A leucine on one helix of the target, a Bacillota acyl carrier protein, sits at the center of this site, flanked by a serine and an aspartate on a strongly acidic surface. The binder is an antibody Fv that meets this leucine with both chains. All structures and outcomes here are computed with a structural model, so they are plausible predictions that no measurement has verified.

Target sequence: MTLEKVQNILADQFEVAADSISADTNIVDDLGADSLDVVELIMSVEDEFGLSIPDEDATELTTVGKIVEYIESKL

Starting Fv: VH: EVQLVQSGAEVKKPGESLKISCKGSGYISTAPFIGWVRQMPGKGLEWMGLINPDTSYAEYSPSFQGQVTISADKSITTAYLQWSSLKASDTAMYYCARIDRGLRLTLGSWGQGTLVTVSS VL: DIVMTQTPLSSPVTLGQPASISCRSSQSLESPVLPISLSWLQQRPGQPPRLLIYEASKRFSGVPDRFSGSGAGTDFTLKISRVEAEDVGVYYCMQRKIALFTFGGGTKVEIK

The two are predicted to dock like this:
Amino acid sequence: MTLEKVQNILADQFEVAADSISADTNIVDDLGADSLDVVELIMSVEDEFGLSIPDEDATELTTVGKIVEYIESKL
Amino acid sequence: EVQLVQSGAEVKKPGESLKISCKGSGYISTAPFIGWVRQMPGKGLEWMGLINPDTSYAEYSPSFQGQVTISADKSITTAYLQWSSLKASDTAMYYCARIDRGLRLTLGSWGQGTLVTVSS
Amino acid sequence: DIVMTQTPLSSPVTLGQPASISCRSSQSLESPVLPISLSWLQQRPGQPPRLLIYEASKRFSGVPDRFSGSGAGTDFTLKISRVEAEDVGVYYCMQRKIALFTFGGGTKVEIK
Repeated sequence: MTLEKVQNILADQFEVAADSISADTNIVDDLGADSLDVVELIMSVEDEFGLSIPDEDATELTTVGKIVEYIESKL
Repeated sequence: EVQLVQSGAEVKKPGESLKISCKGSGYISTAPFIGWVRQMPGKGLEWMGLINPDTSYAEYSPSFQGQVTISADKSITTAYLQWSSLKASDTAMYYCARIDRGLRLTLGSWGQGTLVTVSS
Repeated sequence: DIVMTQTPLSSPVTLGQPASISCRSSQSLESPVLPISLSWLQQRPGQPPRLLIYEASKRFSGVPDRFSGSGAGTDFTLKISRVEAEDVGVYYCMQRKIALFTFGGGTKVEIK
């Protein structure tokens, strides 16, 4: 499932439990990501799902749910 | 190829302000970050923080939060490092470097450095 | 913060002989989907740092093939197969897995 894969990426990157992450989780506010963490997250998503995410699209991916919706729209 | 050219060496007294610059030229990629690194005399490298010149949003290492200001002027592809009141302990070489996404977010291009000397 | 520890602090080497520099991180630098974010920098006397190796083992453009990087997990090595006079300087490892860049303390390579 897309959500499970995104949860696993976030769990590894931010060293949190995957089941603590929901669609409403905010990458900056809830996980404390800085600008480089966000870029690294986008790179991880691109590699996992075989996508290329333009910068203008990436700026809208502020929650786990938005990330999952974006991925599924491109599959 | 990105080249970073920094402003010249500075000799200052404690309490004075200072703003040094790092001008990028050549290839300008989307969403480039410019970082600042301090090297005190005879010491290693210390991460200070970064800026996204497109948004002017700066982020700081905890050790430097509130100690310096990082800013940028996108129209001239220039990043700045600024002190409102210099201390003798600010004497160091200051480098800017470009964070390159294609190199796994490592510091691929470095400026030549700006020596800042603060003494009475 | 991930602490990077380099050994040795100084490596005097006879011209033409190999040099080996160790870097250890306080926690694993592995990623399940991305290459390791471990780099090596060279700082020649009086010069800014320059990138030598990224992703633990990839040589940056223009870096001679006598420089090689290896390692995984917490243990990384930079090797110079045959030291030349222009290789004198201080070598730093650095990482960025999460949040801040952190640097090793440096290893000085010098000709004895």

Numbering runs sequentially along each chain and follows no antibody scheme. Each design makes one replacement in the parent sequence, meaning the best design so far.

## Light-chain R96V

Light-chain R96, in CDR-L3, rests against target L36 and forms salt bridges with D37 and E40. With valine in its place, predicted affinity is diminished versus the parent sequence, so arginine stays.

The variant has no reliably modeled pose. A likely reason for the decline is that a short, neutral side chain cannot pair with the acids beside the central leucine.

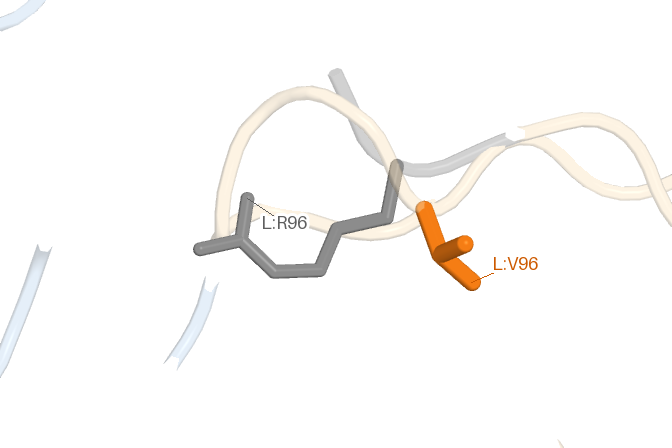
Light-chain R96V, with the old side chain in gray, the new one in orange and target residues, wherever a close-up includes them, in blue. Throughout, dashed lines are the polar contacts of just the one model drawn; the text follows the consensus of the predictions, so the two can differ.

## Heavy-chain F33S

Heavy-chain F33, in CDR-H1, lays its ring against target S35, L36 and V39. The model suggests that F33S loosens binding relative to the parent sequence, and the replacement is dropped.

The placement of this variant is too uncertain to assign contacts. Serine is probably too small and polar to cover the nonpolar patch formed by target L36 and V39.

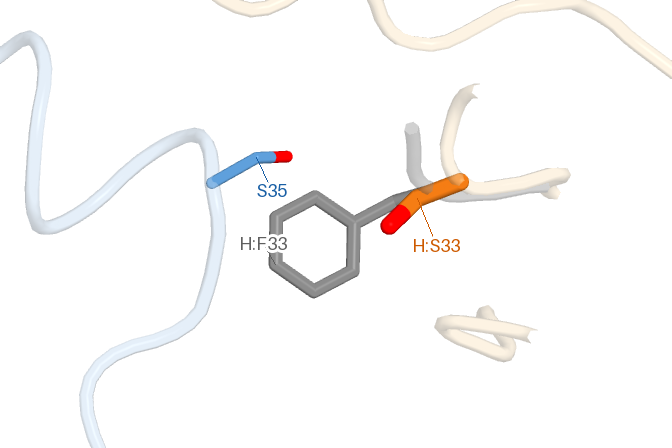
Heavy-chain F33S, shown with target S35.

## Light-chain L34R

Light-chain L34, in CDR-L1, touches target E40, M43 and S44. Next to the parent sequence, the L34R variant is predicted to bind far better, and it becomes the new parent.

The arginine forms salt bridges with target D12 and E40 and lies against Q13. Nearby, light-chain S31 gains a hydrogen bond to target D12, and light-chain V33 gains contact with the same residue. A positive charge between these acids appears to suit the spot better than leucine and may help seat the whole loop.

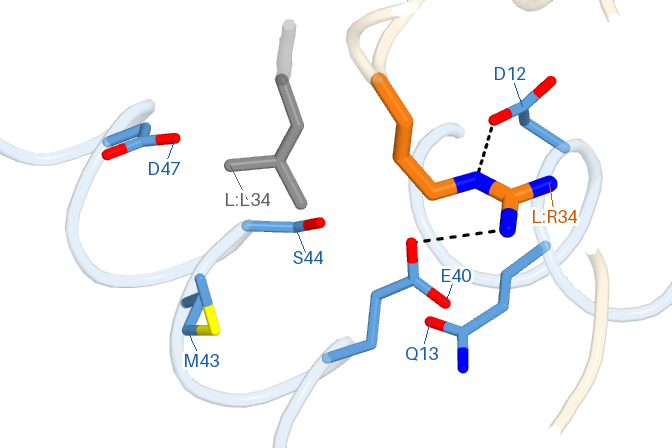
Light-chain L34R among target D12, Q13, E40, M43, S44 and D47.

## Heavy-chain F33H

This design puts histidine in place of heavy-chain F33, which covers target S35, L36 and V39. Introduce F33H and what you get is a decline in predicted binding, so phenylalanine stays.

Histidine still touches target S35 and L36 and adds a hydrogen bond to S35, but it misses V39. Heavy-chain L105 also loses target V39, and heavy-chain E59 no longer rests against target S35. Taken with the serine variant, this suggests that nonpolar coverage matters more here than an added hydrogen bond.

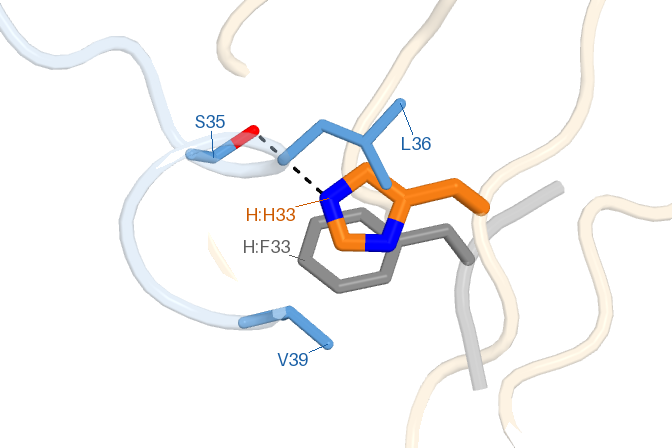
Heavy-chain F33H beside target S35, L36 and V39.

## Heavy-chain R101N

Heavy-chain R101, in CDR-H3, lies against target M43 and pairs with E46 and D55. With R101N, computed affinity is greatly diminished versus the parent sequence, which is kept.

Asparagine only grazes target V39 and M43, and the salt bridges are gone. The position seems to need both the length and the charge of arginine to reach past the methionine to the acids.

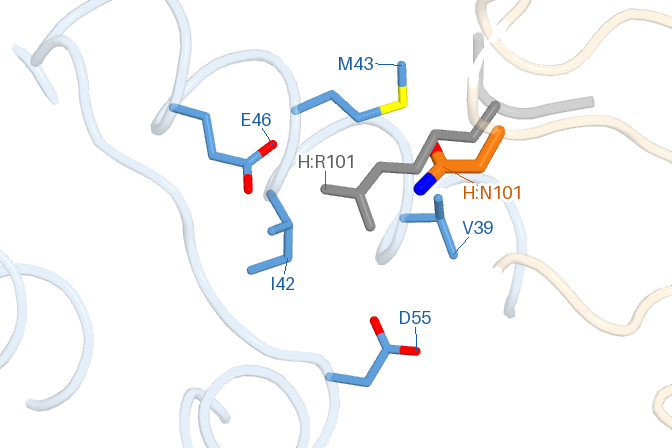
Heavy-chain R101N with target V39, I42, M43, E46 and D55.

## Heavy-chain L105K

Heavy-chain L105, also in CDR-H3, nestles against target V39, E40 and M43. The model suggests that L105K greatly loosens binding compared with the parent sequence, so leucine is retained.

No dependable pose emerges for the variant. Although the target is acidic, this spot is largely nonpolar, and burying a charge next to valine and methionine is probably costly.

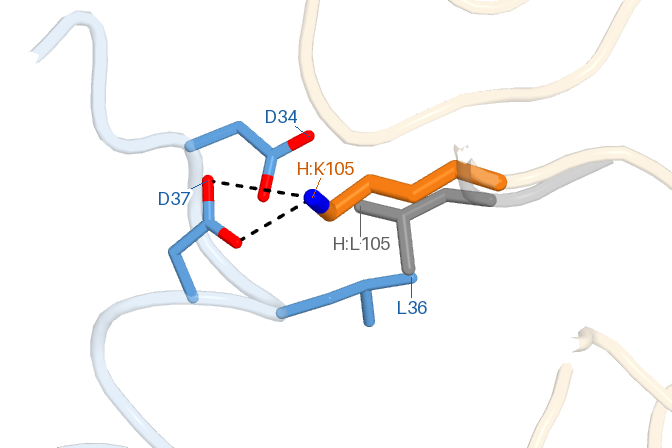
Heavy-chain L105K, shown with target D34, L36 and D37.

## Light-chain I98N

Light-chain I98, in CDR-L3, has no consistent contact with the target in the parent sequence. The I98N variant is predicted to bind about equally well and is not carried forward.

Asparagine just brushes target Q13 and E15. Neither side chain engages the target firmly, which likely explains why the exchange matters little.

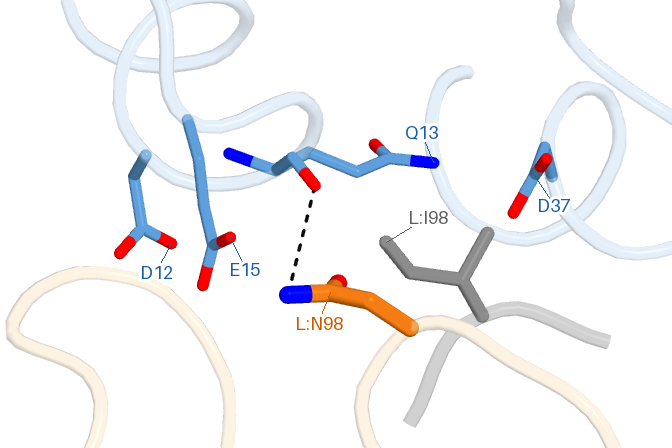
Light-chain I98N with target D12, Q13, E15 and D37.

## Heavy-chain L105Y

Here tyrosine replaces heavy-chain L105, the leucine against target V39, E40 and M43. The result is a decline in modeled binding, and the parent sequence stands.

The Fv shifts on the target, leaving the tyrosine in only faint contact with G32, D34 and D37. Light-chain R34 gains a salt bridge to target D37, but heavy-chain R101 and R104 lose theirs to target D55 and D47, respectively. Light-chain S31 also loses its hydrogen bond to target D12. The ring may be too bulky for a space that, given the lysine result, seems to prefer a compact nonpolar group.

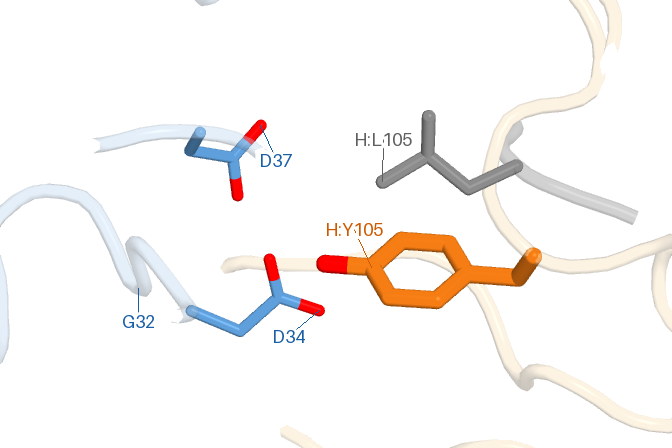
Heavy-chain L105Y, shown with target G32, D34 and D37.

## Light-chain S31N

Light-chain S31, in CDR-L1, hydrogen-bonds to target D12. With S31N, predicted affinity falls below that of the parent sequence, so serine stays.

Asparagine skims target D12 and Q13 without making the hydrogen bond, and light-chain R34 loses its salt bridge to D12. The small hydroxyl probably lets the loop approach this aspartate in a way the larger amide does not.

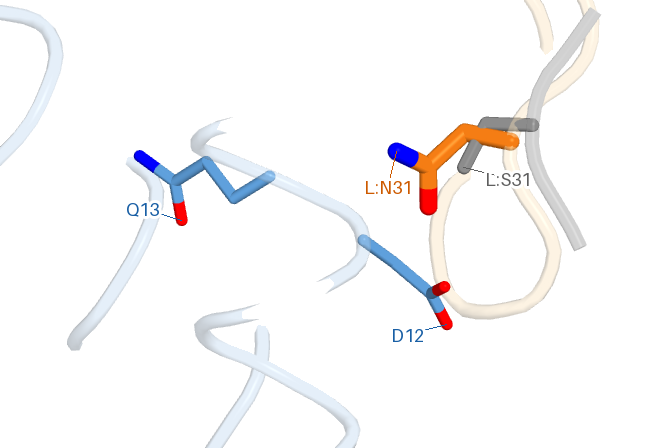
Light-chain S31N beside target D12 and Q13.

## Heavy-chain R104T

In the parent sequence, heavy-chain R104 of CDR-H3 leans on target M43 and forms a salt bridge with D47. The modeled complex suggests that R104T loosens binding by a wide margin, and it is set aside.

Threonine keeps only a glancing contact with target M43. Across the interface, light-chain R34 loses its salt bridge to target D12 and its contact with Q13. The penalty may therefore reflect a wider disturbance as well as the missing charge.

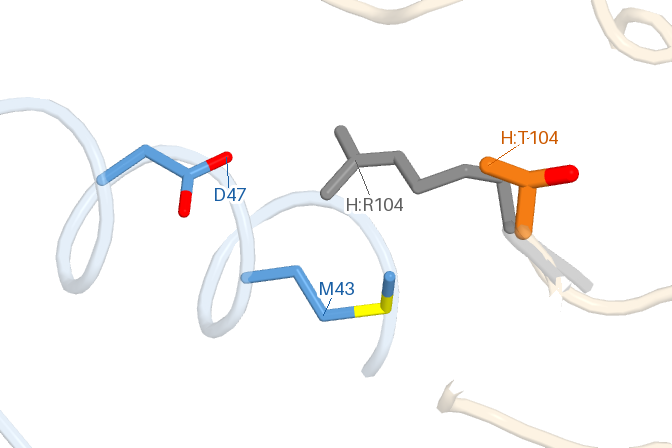
Heavy-chain R104T with target M43 and D47.

## Heavy-chain I99R

Heavy-chain I99, in CDR-H3, sits against target L36. Introduce I99R and what you get is a steep decline in predicted binding, so the parent sequence is unchanged.

The model cannot place this variant with confidence. A long, charged side chain is presumably hard to accommodate in the nonpolar pocket that receives the central leucine.

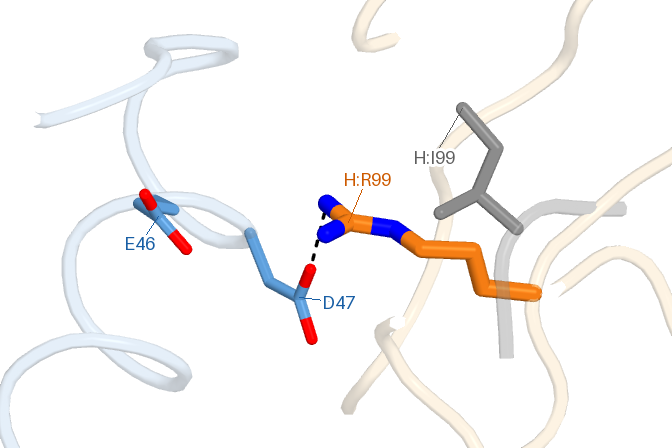
Heavy-chain I99R, shown with target E46 and D47.

## Light-chain V33Y

Light-chain V33, in CDR-L1, touches target D12. With V33Y, predicted affinity improves over the parent sequence, and the replacement is carried forward alongside light-chain L34R.

Tyrosine keeps the contact with target D12 and extends to N8 and I9, while light-chain P32 eases away from D12. The gain plausibly comes from the larger ring covering more of this helix.

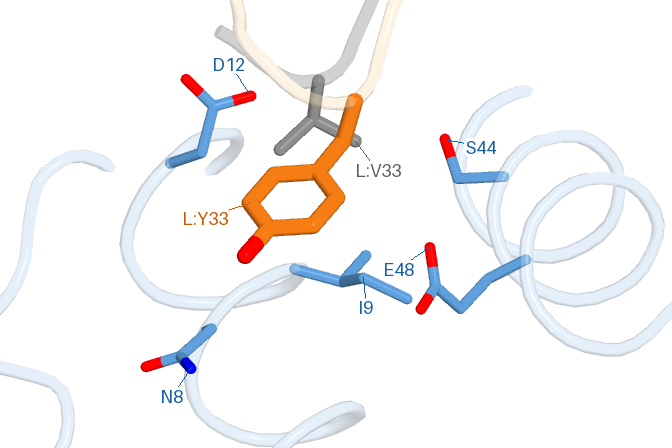
Light-chain V33Y among target N8, I9, D12, S44 and E48.

## Light-chain P32K

Light-chain P32, in CDR-L1, now makes only marginal contact with target D12. The modeled complex suggests that P32K leaves binding essentially unchanged, so the parent sequence keeps proline.

The new residue makes a backbone hydrogen bond to target D12, and light-chain K97 gains a salt bridge to target E15. These additions look favorable, so the contacts alone do not explain the flat result.

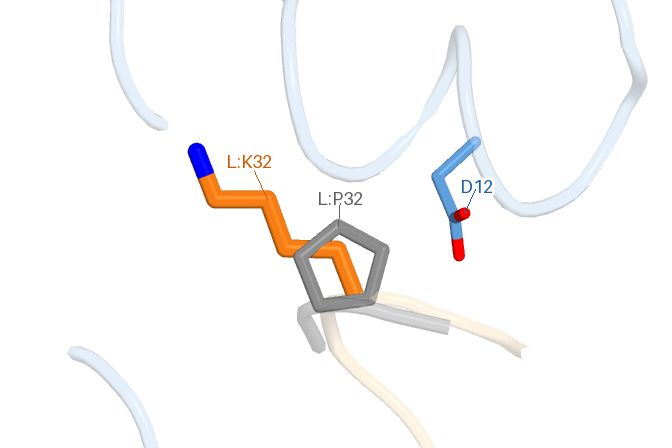
Light-chain P32K beside target D12.

## Light-chain I98S

In the current parent sequence, light-chain I98 rests against target E15. Next to that parent, the I98S variant is predicted to bind far better, and it is carried forward.

Serine hydrogen-bonds to target D37, and its CDR-L3 neighbors change partners. Light-chain K97 gains a salt bridge to target E15 and light-chain A99 a backbone hydrogen bond to target D34, while light-chain R96 lets go of target L36 and D37. Light-chain P32 also regains contact with target D12.

A small hydroxyl probably lets the loop settle against these acids. Polarity alone may not suffice, since asparagine makes little difference here, although that comparison uses an earlier parent.

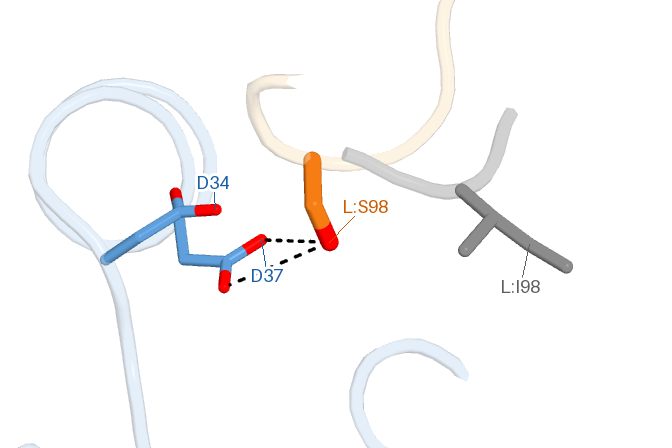
Light-chain I98S with target D34 and D37.

## Light-chain Q27N

Light-chain Q27, in CDR-L1, lies at the rim of the interface and just reaches target E15. With Q27N, computed affinity stays about level with the parent sequence, and the replacement is not adopted.

The shorter asparagine has no lasting contact with the target. The original touch evidently contributes little.

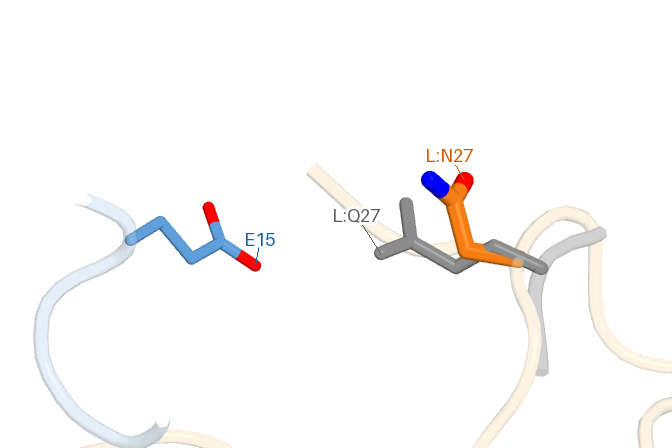
Light-chain Q27N, shown with target E15.

## Heavy-chain R104G

This design removes the side chain of heavy-chain R104, which lies on target M43 and pairs with D47. The modeled complex suggests that R104G does not appreciably change binding, and the parent sequence keeps arginine.

Glycine makes no persistent contact, so the contacts do not explain why it is tolerated when threonine is not. Threonine's branched side chain may strain the loop where glycine does not, or the light-chain replacements adopted in between may make this salt bridge dispensable.

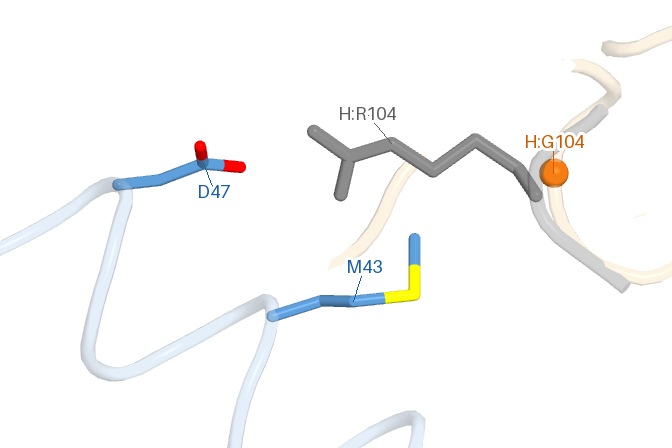
Heavy-chain R104G with target M43 and D47.

## Light-chain S31R

Arginine here replaces light-chain S31, the hydrogen-bond partner of target D12. Next to the parent sequence, the S31R variant is expected to bind worse, and serine is kept.

Arginine lies against target D12 and forms a salt bridge with E15, but the hydrogen bond is lost. As with asparagine, a larger side chain seems unable to match serine's close fit, even with a complementary charge.

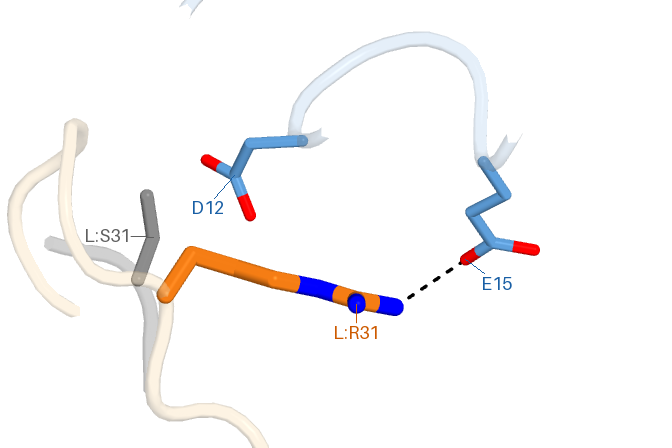
Light-chain S31R beside target D12 and E15.

## What the target wants from a binder

The best design combines light-chain V33Y, L34R and I98S. It is predicted to bind far better than the starting Fv, and its interface is modeled with confidence.

Final Fv: VH: EVQLVQSGAEVKKPGESLKISCKGSGYISTAPFIGWVRQMPGKGLEWMGLINPDTSYAEYSPSFQGQVTISADKSITTAYLQWSSLKASDTAMYYCARIDRGLRLTLGSWGQGTLVTVSS VL: DIVMTQTPLSSPVTLGQPASISCRSSQSLESPYRPISLSWLQQRPGQPPRLLIYEASKRFSGVPDRFSGSGAGTDFTLKISRVEAEDVGVYYCMQRKSALFTFGGGTKVEIK

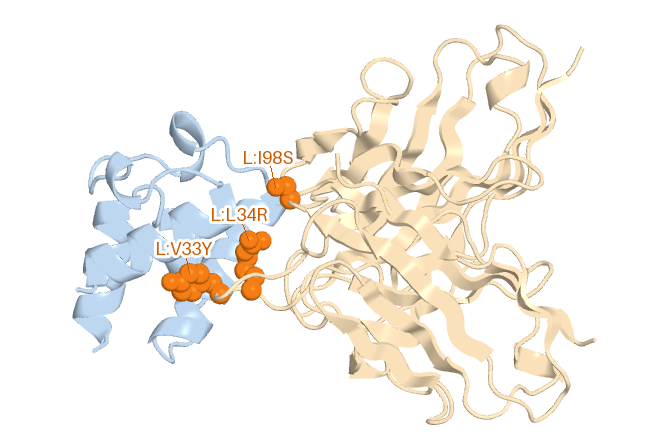
The whole final complex, with the target in pale blue, the Fv in pale orange and the side chains that differ from the start as orange spheres.

The predictions favor a nonpolar center supplied by the heavy chain. Heavy-chain F33, L50, I99 and L105 surround target L36, with F33 and L105 extending over target V39 and L105 reaching M43. The preferred side chains are a nonpolar ring at heavy-chain position 33 and medium-sized aliphatic groups at 99 and 105.

Around that center, they favor long positive side chains that reach particular acids: heavy-chain R101 for target E46 and D55, light-chain R34 for target D12 and E40, and light-chain R96 for target E40. Small hydroxyls suit light-chain positions 31 and 98, facing target D12 and D37, and tyrosine at light-chain position 33 covers target N8 and I9. Light-chain positions 27 and 32 tolerate the replacements tried, while heavy-chain position 104 gives mixed evidence.

The predictions argue against putting charge or extra bulk in the center, making heavy-chain F33 polar, shortening heavy-chain R101 or light-chain R96, enlarging light-chain S31, or placing threonine at heavy-chain position 104. Even on so acidic a target, added positive charge is predicted to help only where it meets an acid without displacing a better-fitting contact.